We start with a nanobody that sits on zebrafish WD repeat domain-containing protein 83 (wdr83), mainly through its CDR2 and CDR3 loops.

The target sequence: MAFPQPRPQAPQLPQHLWRTVDCQQGAVRAVRFNADGNYLLTCGSDKSLKLWSVSRGTLLKTYSGHGYEVLDADGSYDNSQLCSCSSDKTVILWDVASGQVTRKLRGHAGKVNCVQFNEEATVMLSGSIDGTVRCWDTRSRRMEPIQILDESQDGISSLKVSEHELLTGSVDGRVRRYDLRMGQLQVDYIGSPITCVCFSRDGQCTLSSSLDSTVRLLDKSTGEMLGEYSGHVNKGYKLDCCLTDKDTHVLSCSEDGHVYYWDLVEGSLTLKLPVGKAVVQSLSFHPTEPRLLTSMEGRVQVWGAEPEDAAENES

The starting nanobody: QVQLVETGGGLVQPGGSLRLSCTASGFTFSTYAMNWVRQAPGKGLEWLSGISSGGSYTSYADSVKGRFTISRDNAKNTLYLQMNSLQPDDTAVYFCARDLSGWSPYGTYFDYWGQGTQVTVSS

Predicted complex (target, then binder):
Amino acid sequence: MAFPQPRPQAPQLPQHLWRTVDCQQGAVRAVRFNADGNYLLTCGSDKSLKLWSVSRGTLLKTYSGHGYEVLDADGSYDNSQLCSCSSDKTVILWDVASGQVTRKLRGHAGKVNCVQFNEEATVMLSGSIDGTVRCWDTRSRRMEPIQILDESQDGISSLKVSEHELLTGSVDGRVRRYDLRMGQLQVDYIGSPITCVCFSRDGQCTLSSSLDSTVRLLDKSTGEMLGEYSGHVNKGYKLDCCLTDKDTHVLSCSEDGHVYYWDLVEGSLTLKLPVGKAVVQSLSFHPTEPRLLTSMEGRVQVWGAEPEDAAENES
Amino acid sequence: QVQLVETGGGLVQPGGSLRLSCTASGFTFSTYAMNWVRQAPGKGLEWLSGISSGGSYTSYADSVKGRFTISRDNAKNTLYLQMNSLQPDDTAVYFCARDLSGWSPYGTYFDYWGQGTQVTVSS
């Protein structure tokens, strides 16, 4: 007598509010998990970068040094360093523990919209409205970029690094993928200003959001469109998109105060998460768990797949 | 200091054409999205058109789509608006405006404007 096999459970989606944080930073332009998902970064229009504990919801440190609003940030894999970028046209490398500026890197001719470490934190990559991506050596005292990528015909809105690949999104309506070892470039034409790009978790697809209120999933190797997701509003803001921790759903911010979830394969809307009554500017999905960060105005919210009392096993 | 100066306005008959120019100084023009906005007598501001910093993307309000064309020459620090098929309800002061965000051609926020140029469409 065999016991019946349990049916597979539906994917867990973060839809239950765990925490609201009033960041006291003016508008929060970007919210980011660190590499292990235990900390979050908030990029303030008040020129500050803040580091918070996700599990406790407490402020750990404030980083002051930018002259204008902070637009993006990233944490190194070992939690020892932060990088940030700003409307002041600079990239800053921070020592996490001391809060001191290690480097303030100049050279971009306009606002710096995006920044990320490579996996080893030996390089920072920054993208600017000036149409360039700049690569900075984190270990050198040199203040010059080690490489400048100027293929874009308009501003850079988003970038992501995976291994030796760099993915960029441009206002010129193109998604570009650079193989930094081989010097190869693949270009995918979307046709509307790109607001956000990312890789799928399995590394086989790219995702892009654009100002035509559409998110698109492409096969990385062929450039063929595998999915197209719409119904949200993205017409004038640099809004984030992402994939869930297990590549089951596509998410997008929206100007209507929601986060939209679509089934990756079916393309159907699964959830329209009400965040509030203003633009949802930024989101970040946990690297390994069904947990979501959202920013709306000066407020960050943490969302989980189940009510917080049921999830009390967090450290 | 940031300065935006509009020229090219004037009196034109219905169905006529005008080309407005906006000369920019005091900032790196090529790194900002730019916009045209107008204000008719006794009315609020109406966004008309935007262009990305590199010029690769343009957008238009429905009221002017097909009749107006925005362009820029980054080498000359100049923004243009070609206005065709003008009608009396196009009578307004026309402003060029710098986009605060720098990246959106839909005119979300403006941090600097010119003084404006008058366009009058009448018989």

Residues are numbered sequentially along each chain, not by an antibody scheme. Every structure here is modelled, and every effect on binding comes from a computed interface score rather than an experiment.

In CDR2, binder residues S52 through S56 surround target D154 with hydrogen bonds, while Y57 rests on target P193. In CDR3, W103 lies against target V171, T195, Y237 and K238, and the nearby backbone hydrogen-bonds to target K111. CDR1 adds T31, against target A109, G110 and D130. Each candidate is made from the best design so far, which we call the parent.

Our first candidate carries G102->E and S104->E in CDR3. Predicted binding is essentially unchanged, so the parent stays. Position 104 trades a hydrogen bond to the backbone of target G236 for a salt bridge with target R29, but also approaches the negative target E69. Attraction and repulsion may cancel, though the pose shifts too. E102, like the glycine, only grazes the target.

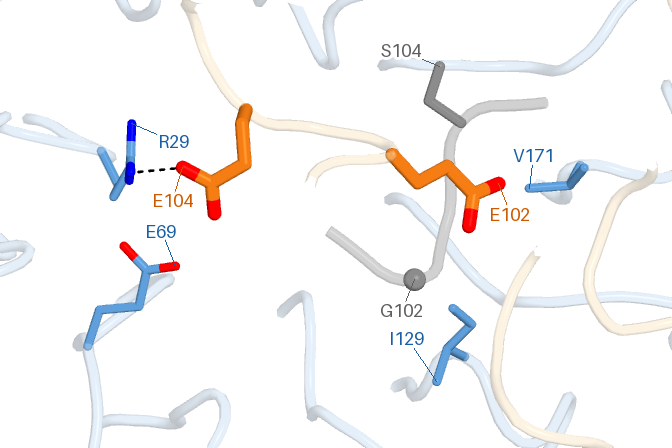
G102->E and S104->E near target R29, E69, I129 and V171, with the old binder laid onto the new pose, old side chains gray, new ones orange and target residues blue. Throughout, dashed lines are the polar contacts of just the one model drawn; a bond that most other predictions lack is treated as absent in the text.

Now pair G102->E with its loop neighbour P105->L. The score is about level, and neither swap is kept. Both positions were marginal contacts; now E102 hydrogen-bonds to target N113, and L105 lies against target L211, K235 and G236. Binder Y106 loses its contact with L211, so the loop may simply be exchanging one contact for another.

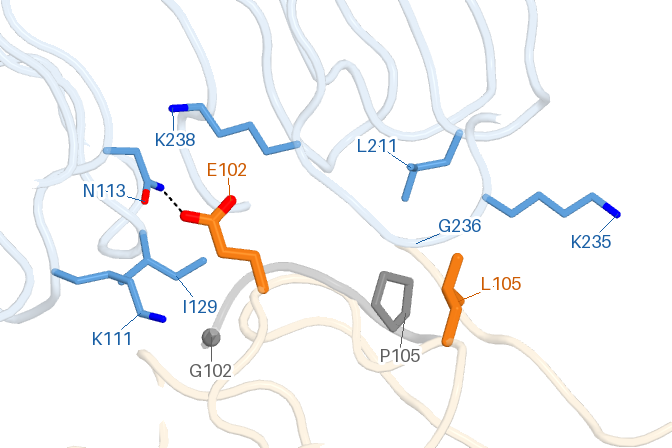
G102->E and P105->L among target residues including N113, I129, L211 and K235.

Next comes D99->S in CDR3, and predicted binding holds steady. Neither side chain makes lasting contact with the target. Nearby contacts rearrange without evident benefit, and we keep the parent.

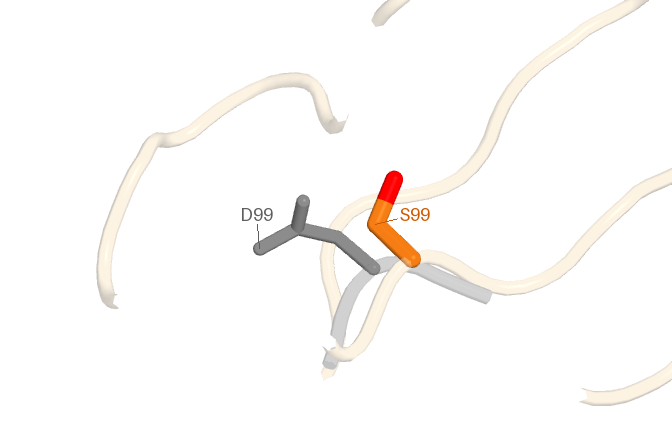
D99->S, with no target residue close enough to draw.

In CDR2 we try G55->W. This candidate is inferior by the score and is dropped. Its backbone still bonds to target D154, but binder S53 loses its own bond there, and S56 comes off target D172. The bulky ring probably disturbs a turn that suits glycine.

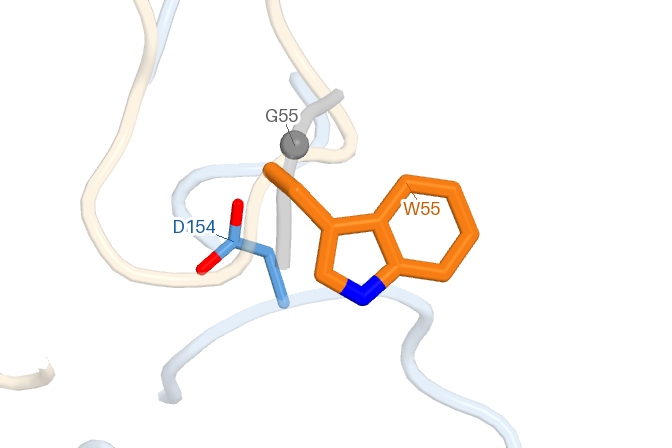
G55->W beside target D154.

Take S30->R in CDR1 together with G102->E and T108->G in CDR3. Predicted binding is improved, and this becomes the parent. Where glycine only brushed target K111, E102 forms a salt bridge with it. R30 just reaches the target, and position 108 gives up a faint contact. The charge pair, absent from the earlier E102 candidates, is a plausible cause, but we cannot separate the three swaps.

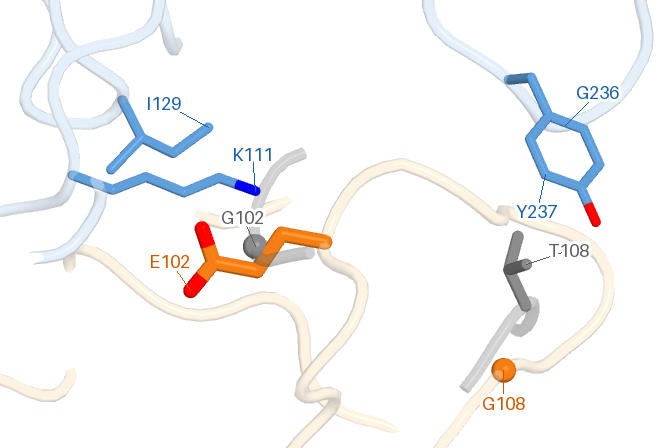
G102->E and T108->G with target K111, I129, G236 and Y237.

On that parent we make S104->E and Y109->S in CDR3. Predicted binding is reduced, so both are discarded. Position 104 goes from skimming target G236 to a backbone hydrogen bond with it, while 109 has no stable contact either way. These contacts do not explain the loss.

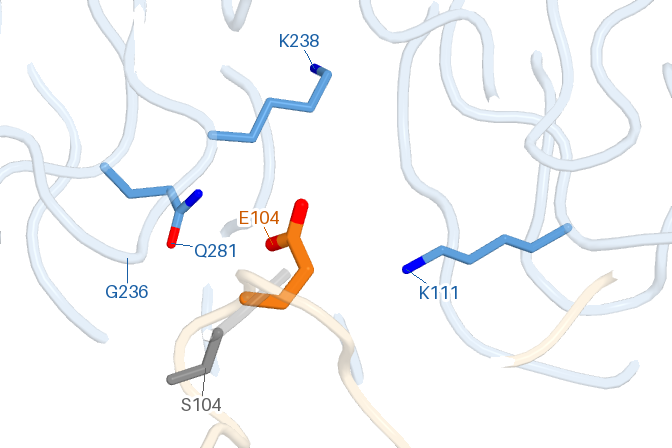
S104->E near target K111, G236, K238 and Q281, with the old binder laid onto the new pose.

What about S52->Y in CDR2 with S101->E in CDR3? By the score, the pair is inferior, and the parent stands. Position 101, previously just touching target K111, gains a salt bridge with target R29. Y52 leans on target V171 but forfeits the serine's hydrogen bond to target D154. That loss may outweigh the gains, although either swap could be responsible.

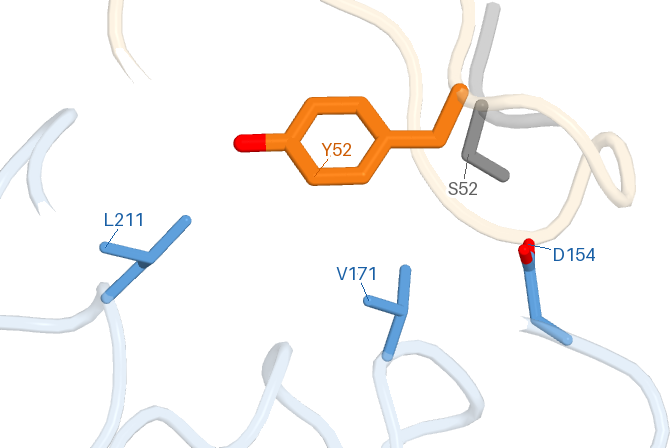
S52->Y with target D154, V171 and L211.

Another candidate combines T28->I in CDR1 with D99->L and Y106->F in CDR3. It is inferior by the score and is set aside. Position 28 stays peripheral, 99 stays off the target, and F106 gains contact with target L211. The pose shifts, however, and binder W103 comes away from target S157, V171 and K238. Unseating that large ring may be the cost.

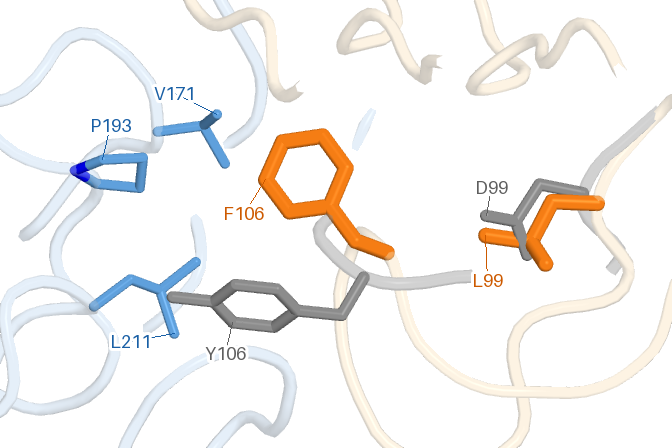
Y106->F and D99->L with target V171, P193 and L211, the old binder laid onto the new pose.

In CDR1 we try A33->W. Predicted binding is improved, and the swap is carried forward. The alanine made no stable contact, whereas tryptophan reaches target V171, plausibly covering a hydrophobic surface that a methyl group cannot. Binder S56 also gains a hydrogen bond to that valine's backbone, and W103 settles against target Y237.

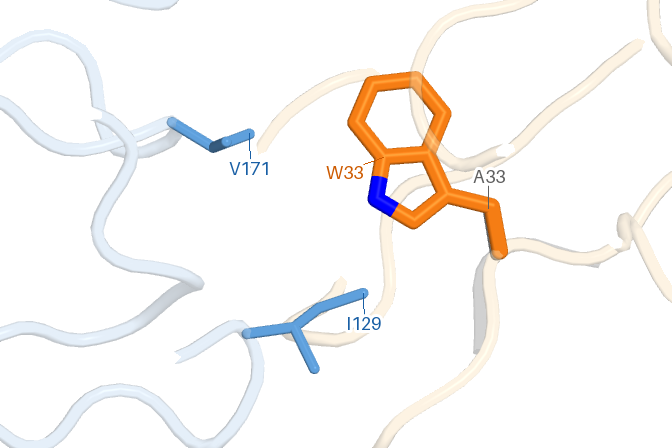
A33->W with target I129 and V171.

Now consider S56->T in CDR2 with S101->D and P105->M in CDR3. The score hardly moves, and the parent remains. Threonine keeps the hydrogen bonds to target D154 and adds contact with target Q153, but loses the bond to target V171. D101, like the serine, only brushes target K111, and M105 scarcely reaches the target.

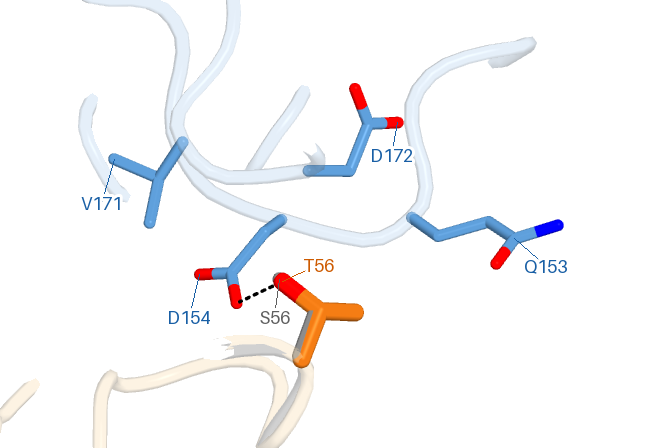
S56->T with target Q153, D154, V171 and D172.

With S104->N and P105->L in CDR3, predicted binding is about the same, and neither is retained. Position 104 exchanges a backbone hydrogen bond with target G236 for a bond to target Y237, perhaps an even trade. L105 makes only glancing contact where proline had none that lasted.

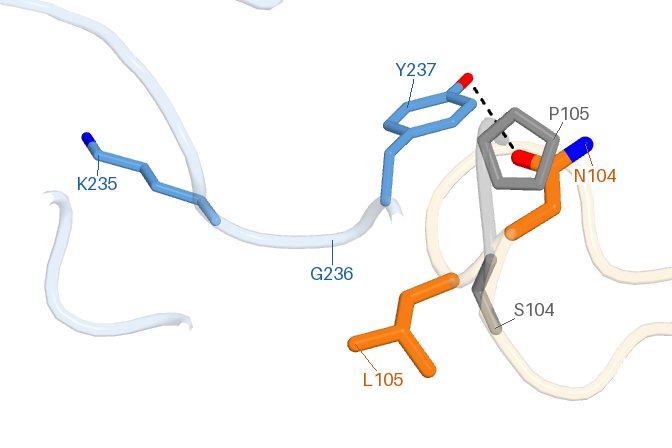
S104->N and P105->L with target K235, G236 and Y237.

Here is S101->D by itself. It is superior by the score and becomes the parent. In place of a light touch on target K111, the aspartate forms a salt bridge with target R29, despite the like charge of target E69 nearby. The swap earns the credit, and the bridge, missing when D101 came with other swaps, is a possible reason.

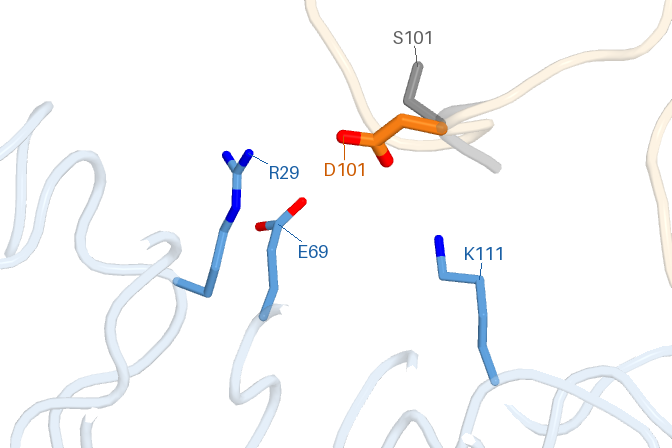
S101->D with target R29, E69 and K111.

We then combine S56->T and D99->L. Predicted binding is effectively unchanged, so the parent stays. T56 again preserves the bonds to target D154, and position 99 still has no stable partner. Binder D101 loses its bridge to target R29 without a net penalty, which cautions us against treating that bridge as essential.

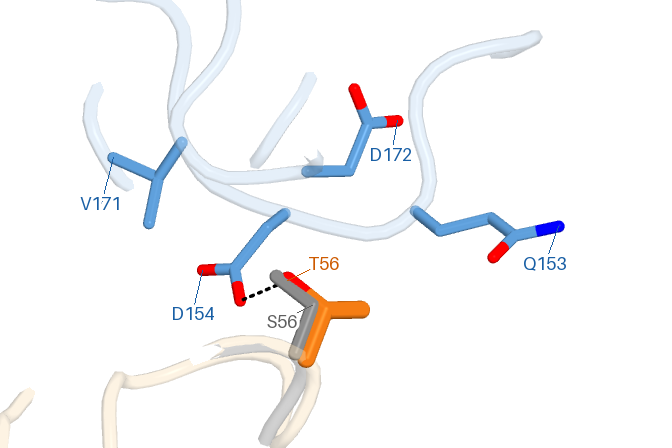
S56->T beside target Q153, D154, V171 and D172.

Take Y106->F alone. It scores about level with the parent and is not kept. Either ring only skims target Y237, so the hydroxyl appears to matter little here.

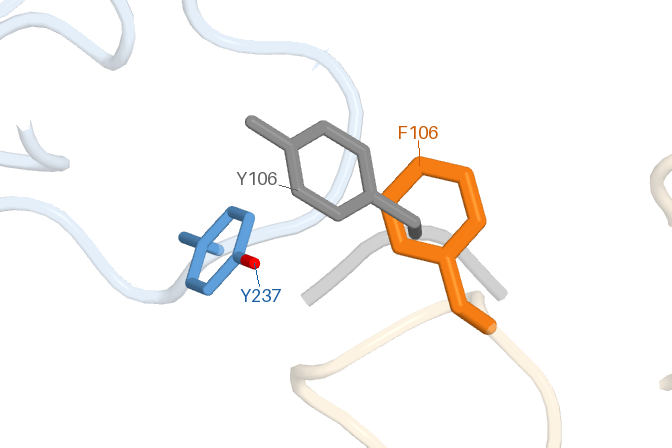
Y106->F beside target Y237.

The best design therefore carries S30->R, A33->W, S101->D, G102->E and T108->G. Its predicted binding is greatly improved over the start, and its interface is modelled with confidence.

Its sequence: QVQLVETGGGLVQPGGSLRLSCTASGFTFRTYWMNWVRQAPGKGLEWLSGISSGGSYTSYADSVKGRFTISRDNAKNTLYLQMNSLQPDDTAVYFCARDLDEWSPYGGYFDYWGQGTQVTVSS

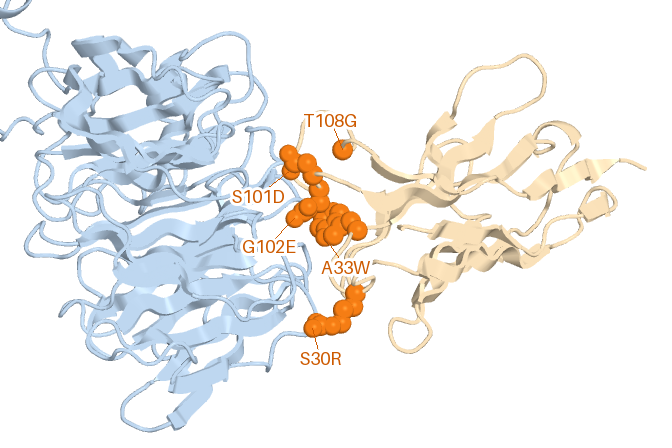
The whole final complex, target pale blue and binder pale orange, with side chains that differ from the start as orange spheres.

So what does this target want? The predictions favor small serines and glycines at binder positions 52 to 56, offering hydrogen bonds to target D154, with threonine tolerated at 56. They favor large aromatic rings, W33 and W103, around target V171, supported by binder Y57 on target P193 and L211 and by T31 near target A109. They also favor acidic side chains at binder 101 and 102, facing target R29 and K111, although a salt bridge alone guarantees nothing.

Swaps at binder 99 and 104 to 106 bring no predicted gain in the combinations tried. What the predictions suggest avoiding is bulk at 55, probably also at 52, and changes that pull W103 from its seat.